# A nanobody at the surface of an RNA phosphodiesterase

We start with a 124-residue nanobody that lays its long CDR3 loop across an arginine-rich face of the RNA 2',3'-cyclic phosphodiesterase from Desulfococcus. Every structure and outcome here is a computed prediction, with no assay behind it.

The target: MDRIRAFIAFKIPESVLCHIRSIQETLAAGGISMRWTPVENVHLTLKFLGDIRPTAVESIFEAMTGSVQAAFPLRFSAKGLGVFPGIHRPRVLWIGLKGDTALLIDLQRRLDVALEALGFAPELRSFKAHLTIGRARGPLNPQKLALLLASAGSAESPQFSVDKLILFQSELYPRGPIYTELKTAVLAG

The starting nanobody: QVQLQESGGGLVQAGGSLRLSCTVSGRTYSRYAMGWFRQAAGKGREFVAAMKWGSGSTYHTDSVKGRFTISKDSAKNTMYLQMNSLKPEDTAVYYCAHGFDDDGNPTEDDYDNWGQGTQVTVSS

This is the structural model for those sequences.
Amino acid sequence: MDRIRAFIAFKIPESVLCHIRSIQETLAAGGISMRWTPVENVHLTLKFLGDIRPTAVESIFEAMTGSVQAAFPLRFSAKGLGVFPGIHRPRVLWIGLKGDTALLIDLQRRLDVALEALGFAPELRSFKAHLTIGRARGPLNPQKLALLLASAGSAESPQFSVDKLILFQSELYPRGPIYTELKTAVLAG
Amino acid sequence: QVQLQESGGGLVQAGGSLRLSCTVSGRTYSRYAMGWFRQAAGKGREFVAAMKWGSGSTYHTDSVKGRFTISKDSAKNTMYLQMNSLKPEDTAVYYCAHGFDDDGNPTEDDYDNWGQGTQVTVSS
């Protein structure tokens, strides 16, 4: 019985990925050692599904399509660097989003409700729109990190739109995950 | 700090079953994942299975899919690994791991607290 690991996300356009690569390079040159996210793997995640049966793909796609019905493409720019869970114990480095974030939160909520009907537990915490760009390898100096994040995080990416909500398969390999697009729901308006 | 206590390892014949337990205590992240890793003699530590604690979403490495099941008892702060249809190549020290739950990555680097390990030996 095959199970696949899946998540639902928007892809990020190349111009924004180039911006992100520049930020990663700046932070690395500043002495921040992280496991950097390959920019082709950067995505705006709305829901992680975990291990699913391939037979669930069609019902998940129907939930995605229903959730984006009548939604217009969403517009953002990427700006501002932060860490989860916080500066004193950083594990995840992210860049924030500006723009249609209220609409994105509403979309994520509708998606979460639709997927709950299929047996996927809802996310109980507030959704925060962000793009993960690196993960900590070990402890980092909080004061040095805060200064570098403020400096590198002042740059704003070009404005971009997302209009394709994608169901991805994720396969874990020693060099990192490989993502395959299974289904696409279009935000046409 | 987070403390992790594994139990349930032992010797079992091929085709048999074991259930490992890992109890979590101490201060945890507000959003965390738990995982099982294993290390066979002379090899590196490898991912077995993981669970996002809040949502309960799980995933397993390909070699154990269908045979191993990760689960939890939130009231006891305990994670389990049910191992069925055991094979000699499953012989290893099994480690419980705890880390911040970032969406999507079950690599060893995602975990910053580890148990001491419990031996599982599968005889042919």

Numbering runs sequentially along each chain, without an antibody scheme. The nanobody's Tyr29 and Phe100 share a patch around the target's Pro85, its CDR3 aspartates pair with target arginines, and its CDR2 lies near the target's Phe48 and Asp51. Each mutant carries swaps in the nanobody and is compared with the incumbent, the best design so far.

## The aspartates of CDR3 and the flanking loops

We begin with Thr58Asn and Asp102Trp. Thr58, in CDR2, makes a backbone hydrogen bond with the target's Asp51, while Asp102 rests on its Val92 and salt-bridges its Arg135. The predicted outcome is a large loss of binding. No reliable pose emerges, so new contacts are unknown. Tryptophan cannot form that salt bridge, though either swap could be responsible.

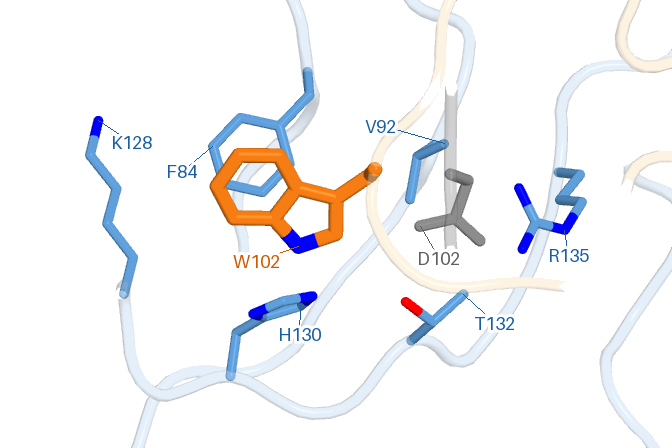
Asp102Trp near the target's Val92 and Arg135, with the old side chain gray, the new one orange and target residues blue. Only one of the repeated predictions is pictured each time, with dashes for its possible hydrogen bonds; only those that persist from model to model count as bonds in the text.

Next door, Asp103Tyr replaces a residue lying against the target's Phe48. What this does to predicted binding is reduce it. The pose becomes uncertain; perhaps the spot suits a small acid better than a bulky ring.

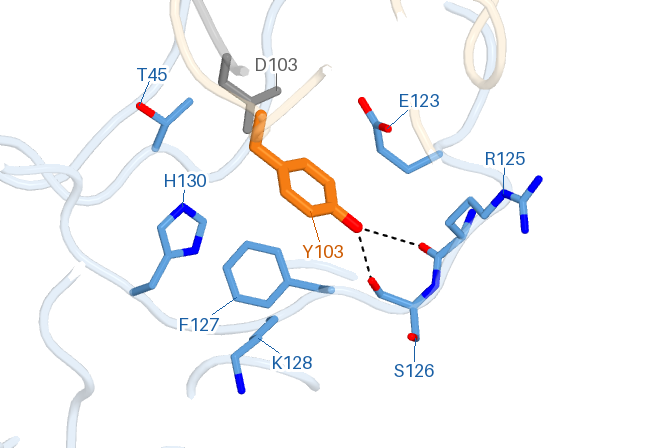
Asp103Tyr among the target's Thr45, Arg125 and His130.

In CDR1, Tyr29Leu changes a ring that contacts the target's Pro85, Arg89 and Arg91 and hydrogen-bonds to Arg89. With leucine in place, modelled binding is far weaker. No dependable pose remains. Leucine offers neither a flat face nor a hydroxyl, and the arginines probably favor both.

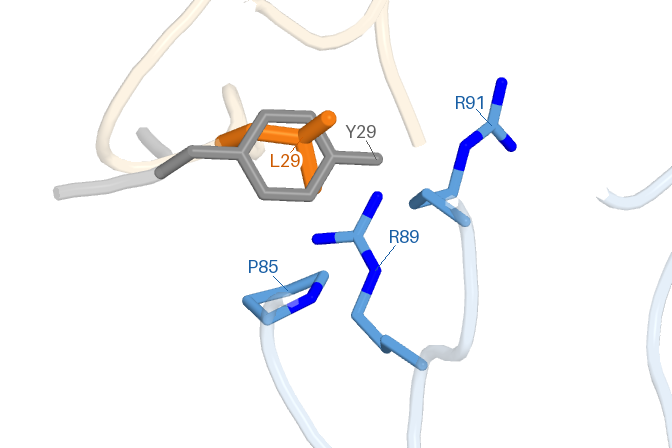
Tyr29Leu beside the target's Pro85, Arg89 and Arg91.

Now take Ser55Asn, Ser57Trp and Asp102Trp. In CDR2, Ser55 grazes the target's Ala121 and Ser57 its Phe48 and Leu49; Asp102 pairs with its Arg135. The computed outcome is a large loss. The binder's placement is unresolved, and the recurring Asp102Trp is a suspect without being isolated.

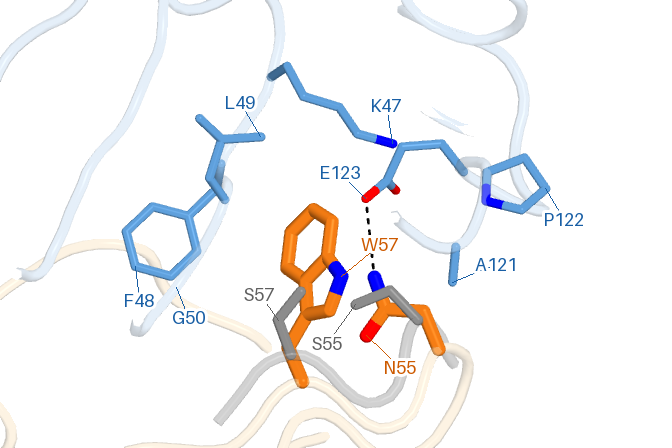
Ser57Trp and Ser55Asn near the target's Phe48, Leu49 and Ala121.

## The hydrophobic patch and the arginines around it

Consider Tyr59Phe, Phe100Asp and Asp112Phe. Tyr59, in CDR2, leans on the target's Arg5. Phe100 nestles among its Phe84, Pro85, Arg91 and Val92, and Asp112 salt-bridges its Arg89 and Arg91. Together the swaps sharply reduce predicted binding. There is no trustworthy pose, but putting charge on a greasy patch while removing it from an arginine pair is plausibly costly.

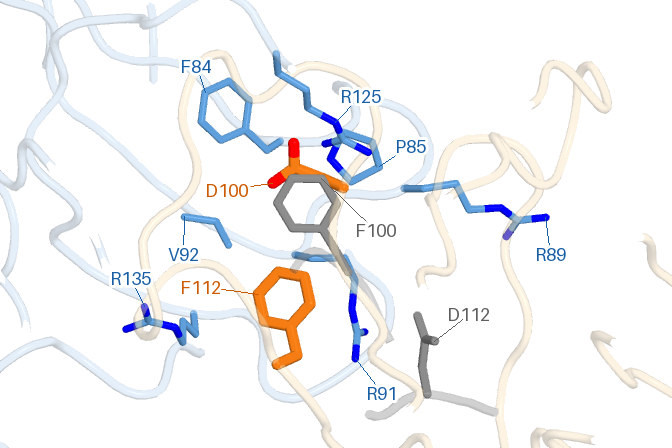
Phe100Asp and Asp112Phe by the target's Phe84, Val92, Arg89 and Arg91.

Asp102Leu, Asp103Phe and Gly104Gln rewrite a stretch of CDR3. The aspartates meet the target's Val92, Arg135 and Phe48, and the glycine skims its Arg5 and Phe48. With these in place, expected binding is far weaker. The pose is unsettled; lost charge, added bulk or lost glycine flexibility could each contribute.

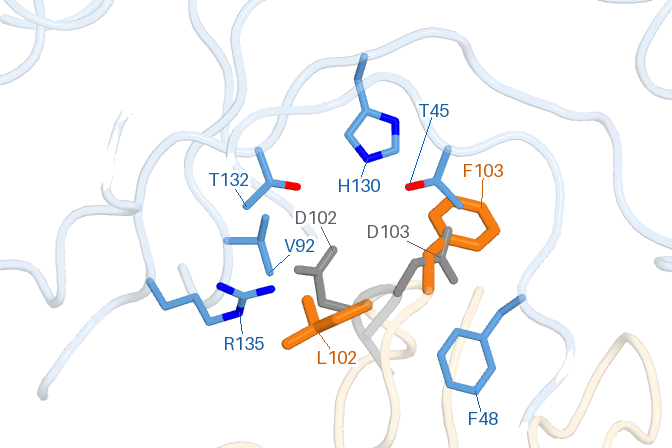
Asp103Phe and Asp102Leu near the target's Phe48, Val92 and Arg135.

Asn105Gln lengthens a CDR3 side chain that only brushes the target's Arg5, Arg135, Leu172 and Pro177. The predicted outcome is a loss of binding. No firm pose results, and such faint starting contacts do not explain why.

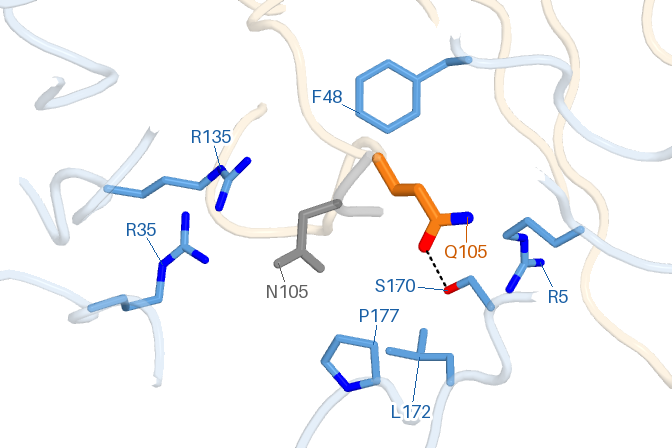
Asn105Gln among the target's Arg5, Arg135, Leu172 and Pro177.

Next come Tyr59Gly, Phe100Met and Asp102Ala, at residues touching the target's Arg5, its Phe84 patch and its Arg135, respectively. What this mutant does to modelled binding is cut it steeply. It has no convincing pose. Shedding rings and a charge together probably sacrifices too much grip.

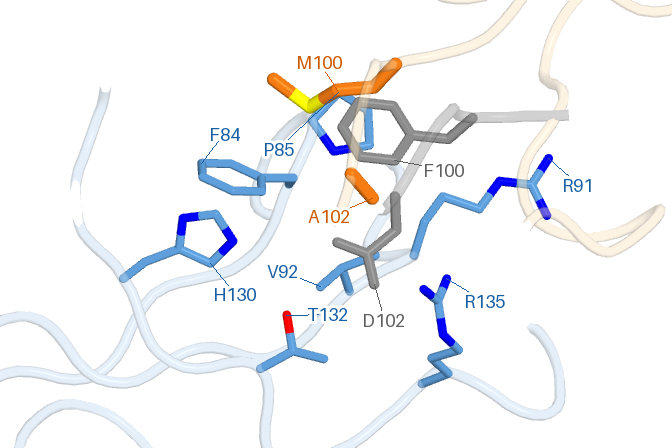
Phe100Met and Asp102Ala by the target's Phe84, Val92 and Arg135.

Tyr59Asp, on its own, replaces the ring lying on the target's Arg5. With aspartate there, predicted binding is far weaker. The pose is indeterminate, but the target's Asp51 is nearby and may repel the new charge.

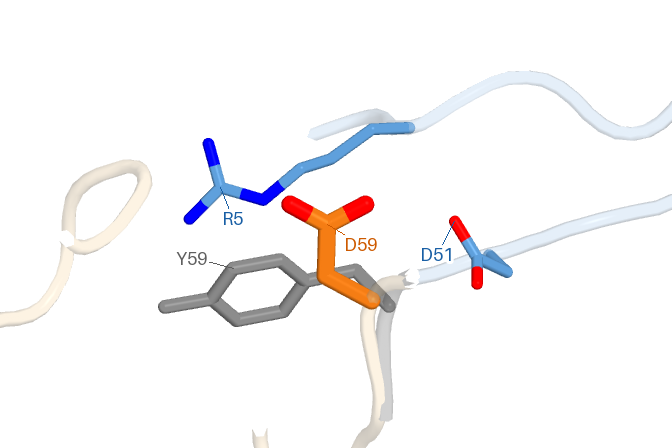
Tyr59Asp near the target's Arg5 and Asp51, with the mutant laid onto the earlier pose.

Tyr111Trp enlarges a CDR3 residue in only glancing contact with the target's Arg91. The computed outcome is a large loss. No credible pose appears, and the contacts offer no explanation; this tyrosine may help shape its own loop.

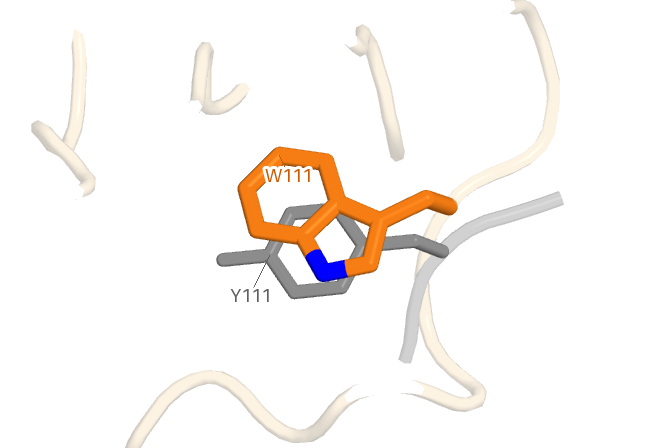
Tyr111Trp, with no target residue close enough to draw.

## CDR2 and the edges of the site

Lys52Arg changes a CDR2 residue resting on the target's Phe48. What it does to predicted binding is improve it. Arg52 forms a salt bridge with the target's Glu123, probably helped by its longer reach and broad charged tip. This mutant becomes the incumbent.

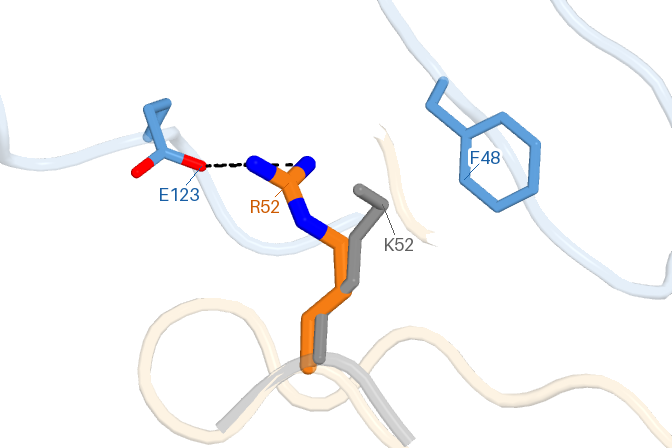
Lys52Arg with the target's Phe48 and Glu123.

Onto that go Ser55Gln and Asp109Leu. Ser55 grazes the target's Ala121 and Pro122. Asp109, in CDR3, lies against its Arg35 in a salt bridge and makes a backbone hydrogen bond to its Arg91. With both swaps in place, modelled binding is stronger. Gln55 settles against Ala121 and hydrogen-bonds to its backbone, while Leu109 keeps only the packing on Arg35. The gain may come from either, and both are carried forward.

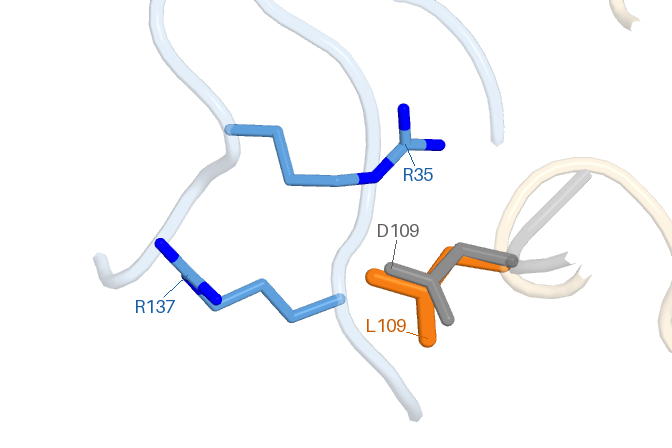
Asp109Leu beside the target's Arg35 and Arg137.

Now we have Gly54Asn, Tyr59Asn and Pro106Leu. Gly54 has no steady partner, Tyr59 lies on the target's Arg5 and Phe48, and Pro106, in CDR3, on its Leu172. The predicted outcome is a large gain. Asn54 just reaches the target's Leu124, Asn59 brushes its Asp51, and Leu106 makes a backbone hydrogen bond to its Arg5.

Elsewhere, the nanobody's Thr58 and His60 release Asp51, and its Lys65 sits near the target's like-charged Arg3. Its Asp102 gains contact with the target's Phe84 and a backbone hydrogen bond to Arg125. Removing proline may let CDR3 settle better, though no swap is isolated. All three join the incumbent.

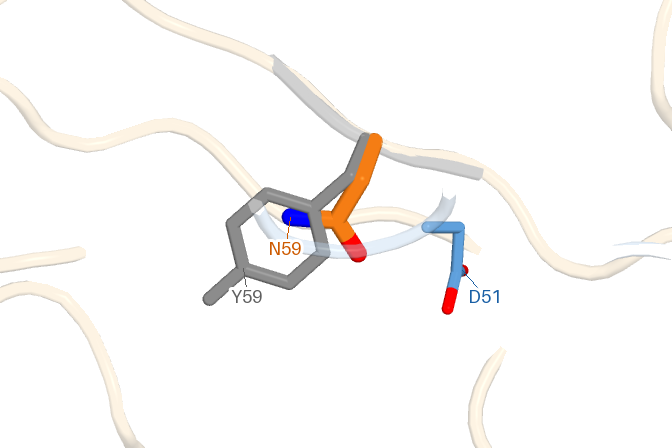
Tyr59Asn near the target's Asp51, with the old binder laid onto the new pose.

## The charged contacts of CDR3 and CDR2

Take Asp102Glu with Gly104Asp. Asp102 now touches the target's Phe84, salt-bridges its Arg125 and hydrogen-bonds to its His130; Gly104 skims its Phe48. What this pair does to expected binding is greatly reduce it. Glu102 keeps His130 but trades Phe84 and Arg125 for the target's Val92, Thr132 and Arg135. Asp104 presses on Phe48, and the nanobody's Asn105 loses its hold on that ring and on the target's Arg5. Loop geometry seems to matter beyond charge alone.

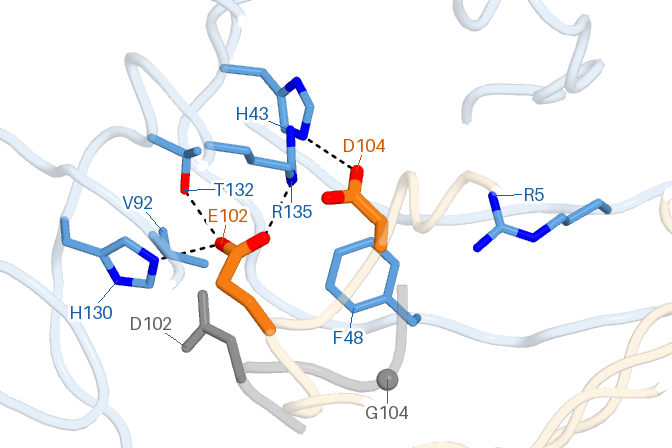
Asp102Glu and Gly104Asp near the target's Phe48, His130, Thr132 and Arg135.

Arg52Ala comes with two reversions, Asn59Tyr and Leu109Asp. The outgoing residues pair with the target's Glu123, brush its Asp51 and lie on its Arg35, respectively. With these in place, predicted binding is weaker. Ala52 has no steady contact, and Asp109 stays on Arg35 without a salt bridge. Tyr59 spreads across the target's Arg5, Phe48, Gly50, Asp51 and Leu172, but that apparently cannot offset losing Arg52's bridge and Asp102's contact with the target's Phe84.

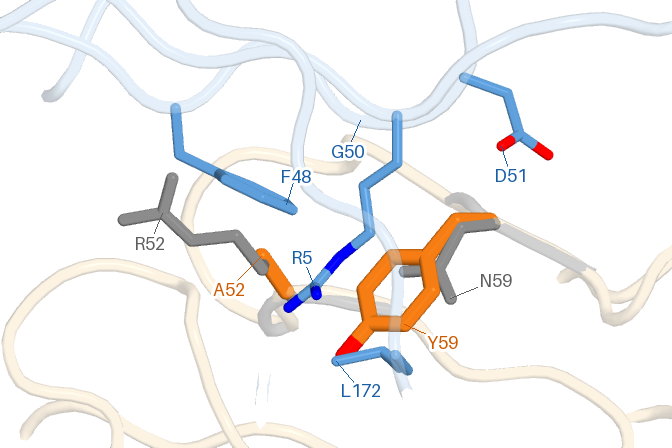
Asn59Tyr and Arg52Ala, with the target's Arg5, Phe48 and Asp51 and the old binder laid onto the new pose.

Arg52Asn and Asp110Thr replace residues salt-bridged to the target's Glu123 and Arg35, respectively. The computed outcome is a large loss. The pose shifts, leaving Asn52 on the target's Phe48 and Thr110 grazing its Arg91, while the nanobody's Asp102 loses its bridge to Arg125. The nanobody's Arg31 takes over Glu123, apparently without compensating. The blame cannot be divided between the swaps.

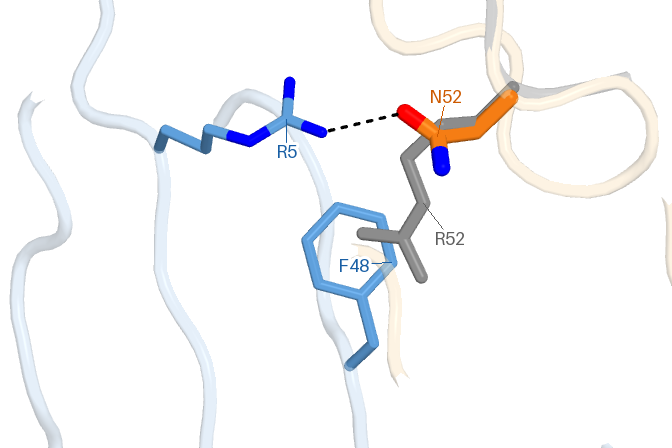
Arg52Asn, with the target's Arg5 and Phe48 and the old binder laid onto the new pose.

## The whole interface

The best design carries Lys52Arg, Gly54Asn, Ser55Gln, Tyr59Asn, Pro106Leu and Asp109Leu. It is predicted to bind far better than the start, with a confidently modelled interface.

Its sequence: QVQLQESGGGLVQAGGSLRLSCTVSGRTYSRYAMGWFRQAAGKGREFVAAMRWNQGSTNHTDSVKGRFTISKDSAKNTMYLQMNSLKPEDTAVYYCAHGFDDDGNLTELDYDNWGQGTQVTVSS

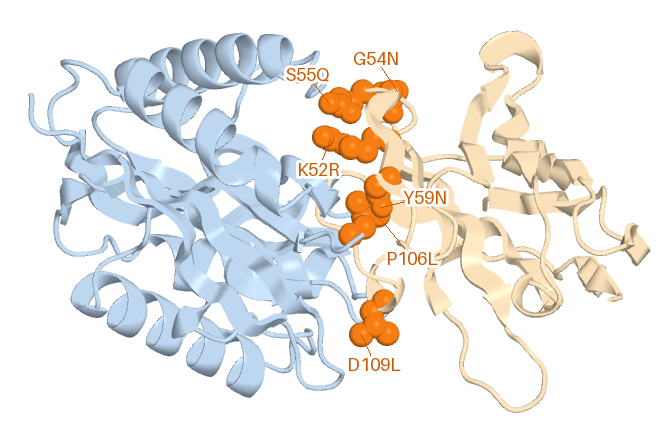
The final complex, with the target pale blue, the binder pale orange and side chains that differ from the start as orange spheres.

So what does this target want? The predictions favor aromatic rings at binder positions 29 and 100, covering the target's patch around Pro85 and Arg91. They favor arginine at 52, facing its Glu123. They also favor keeping aspartates at 102, 110 and 112, opposite its Arg125, Arg35 and Arg91, although those positions change only alongside others.

Around that core, they support neutral amides at 54, 55 and 59 and leucines at 106 and 109, with credit shared among swaps made together. They argue against leucine at 29, an acid at 59, and bulkier replacements for Asp103, Asn105 or Tyr111, even where the existing contact looks faint.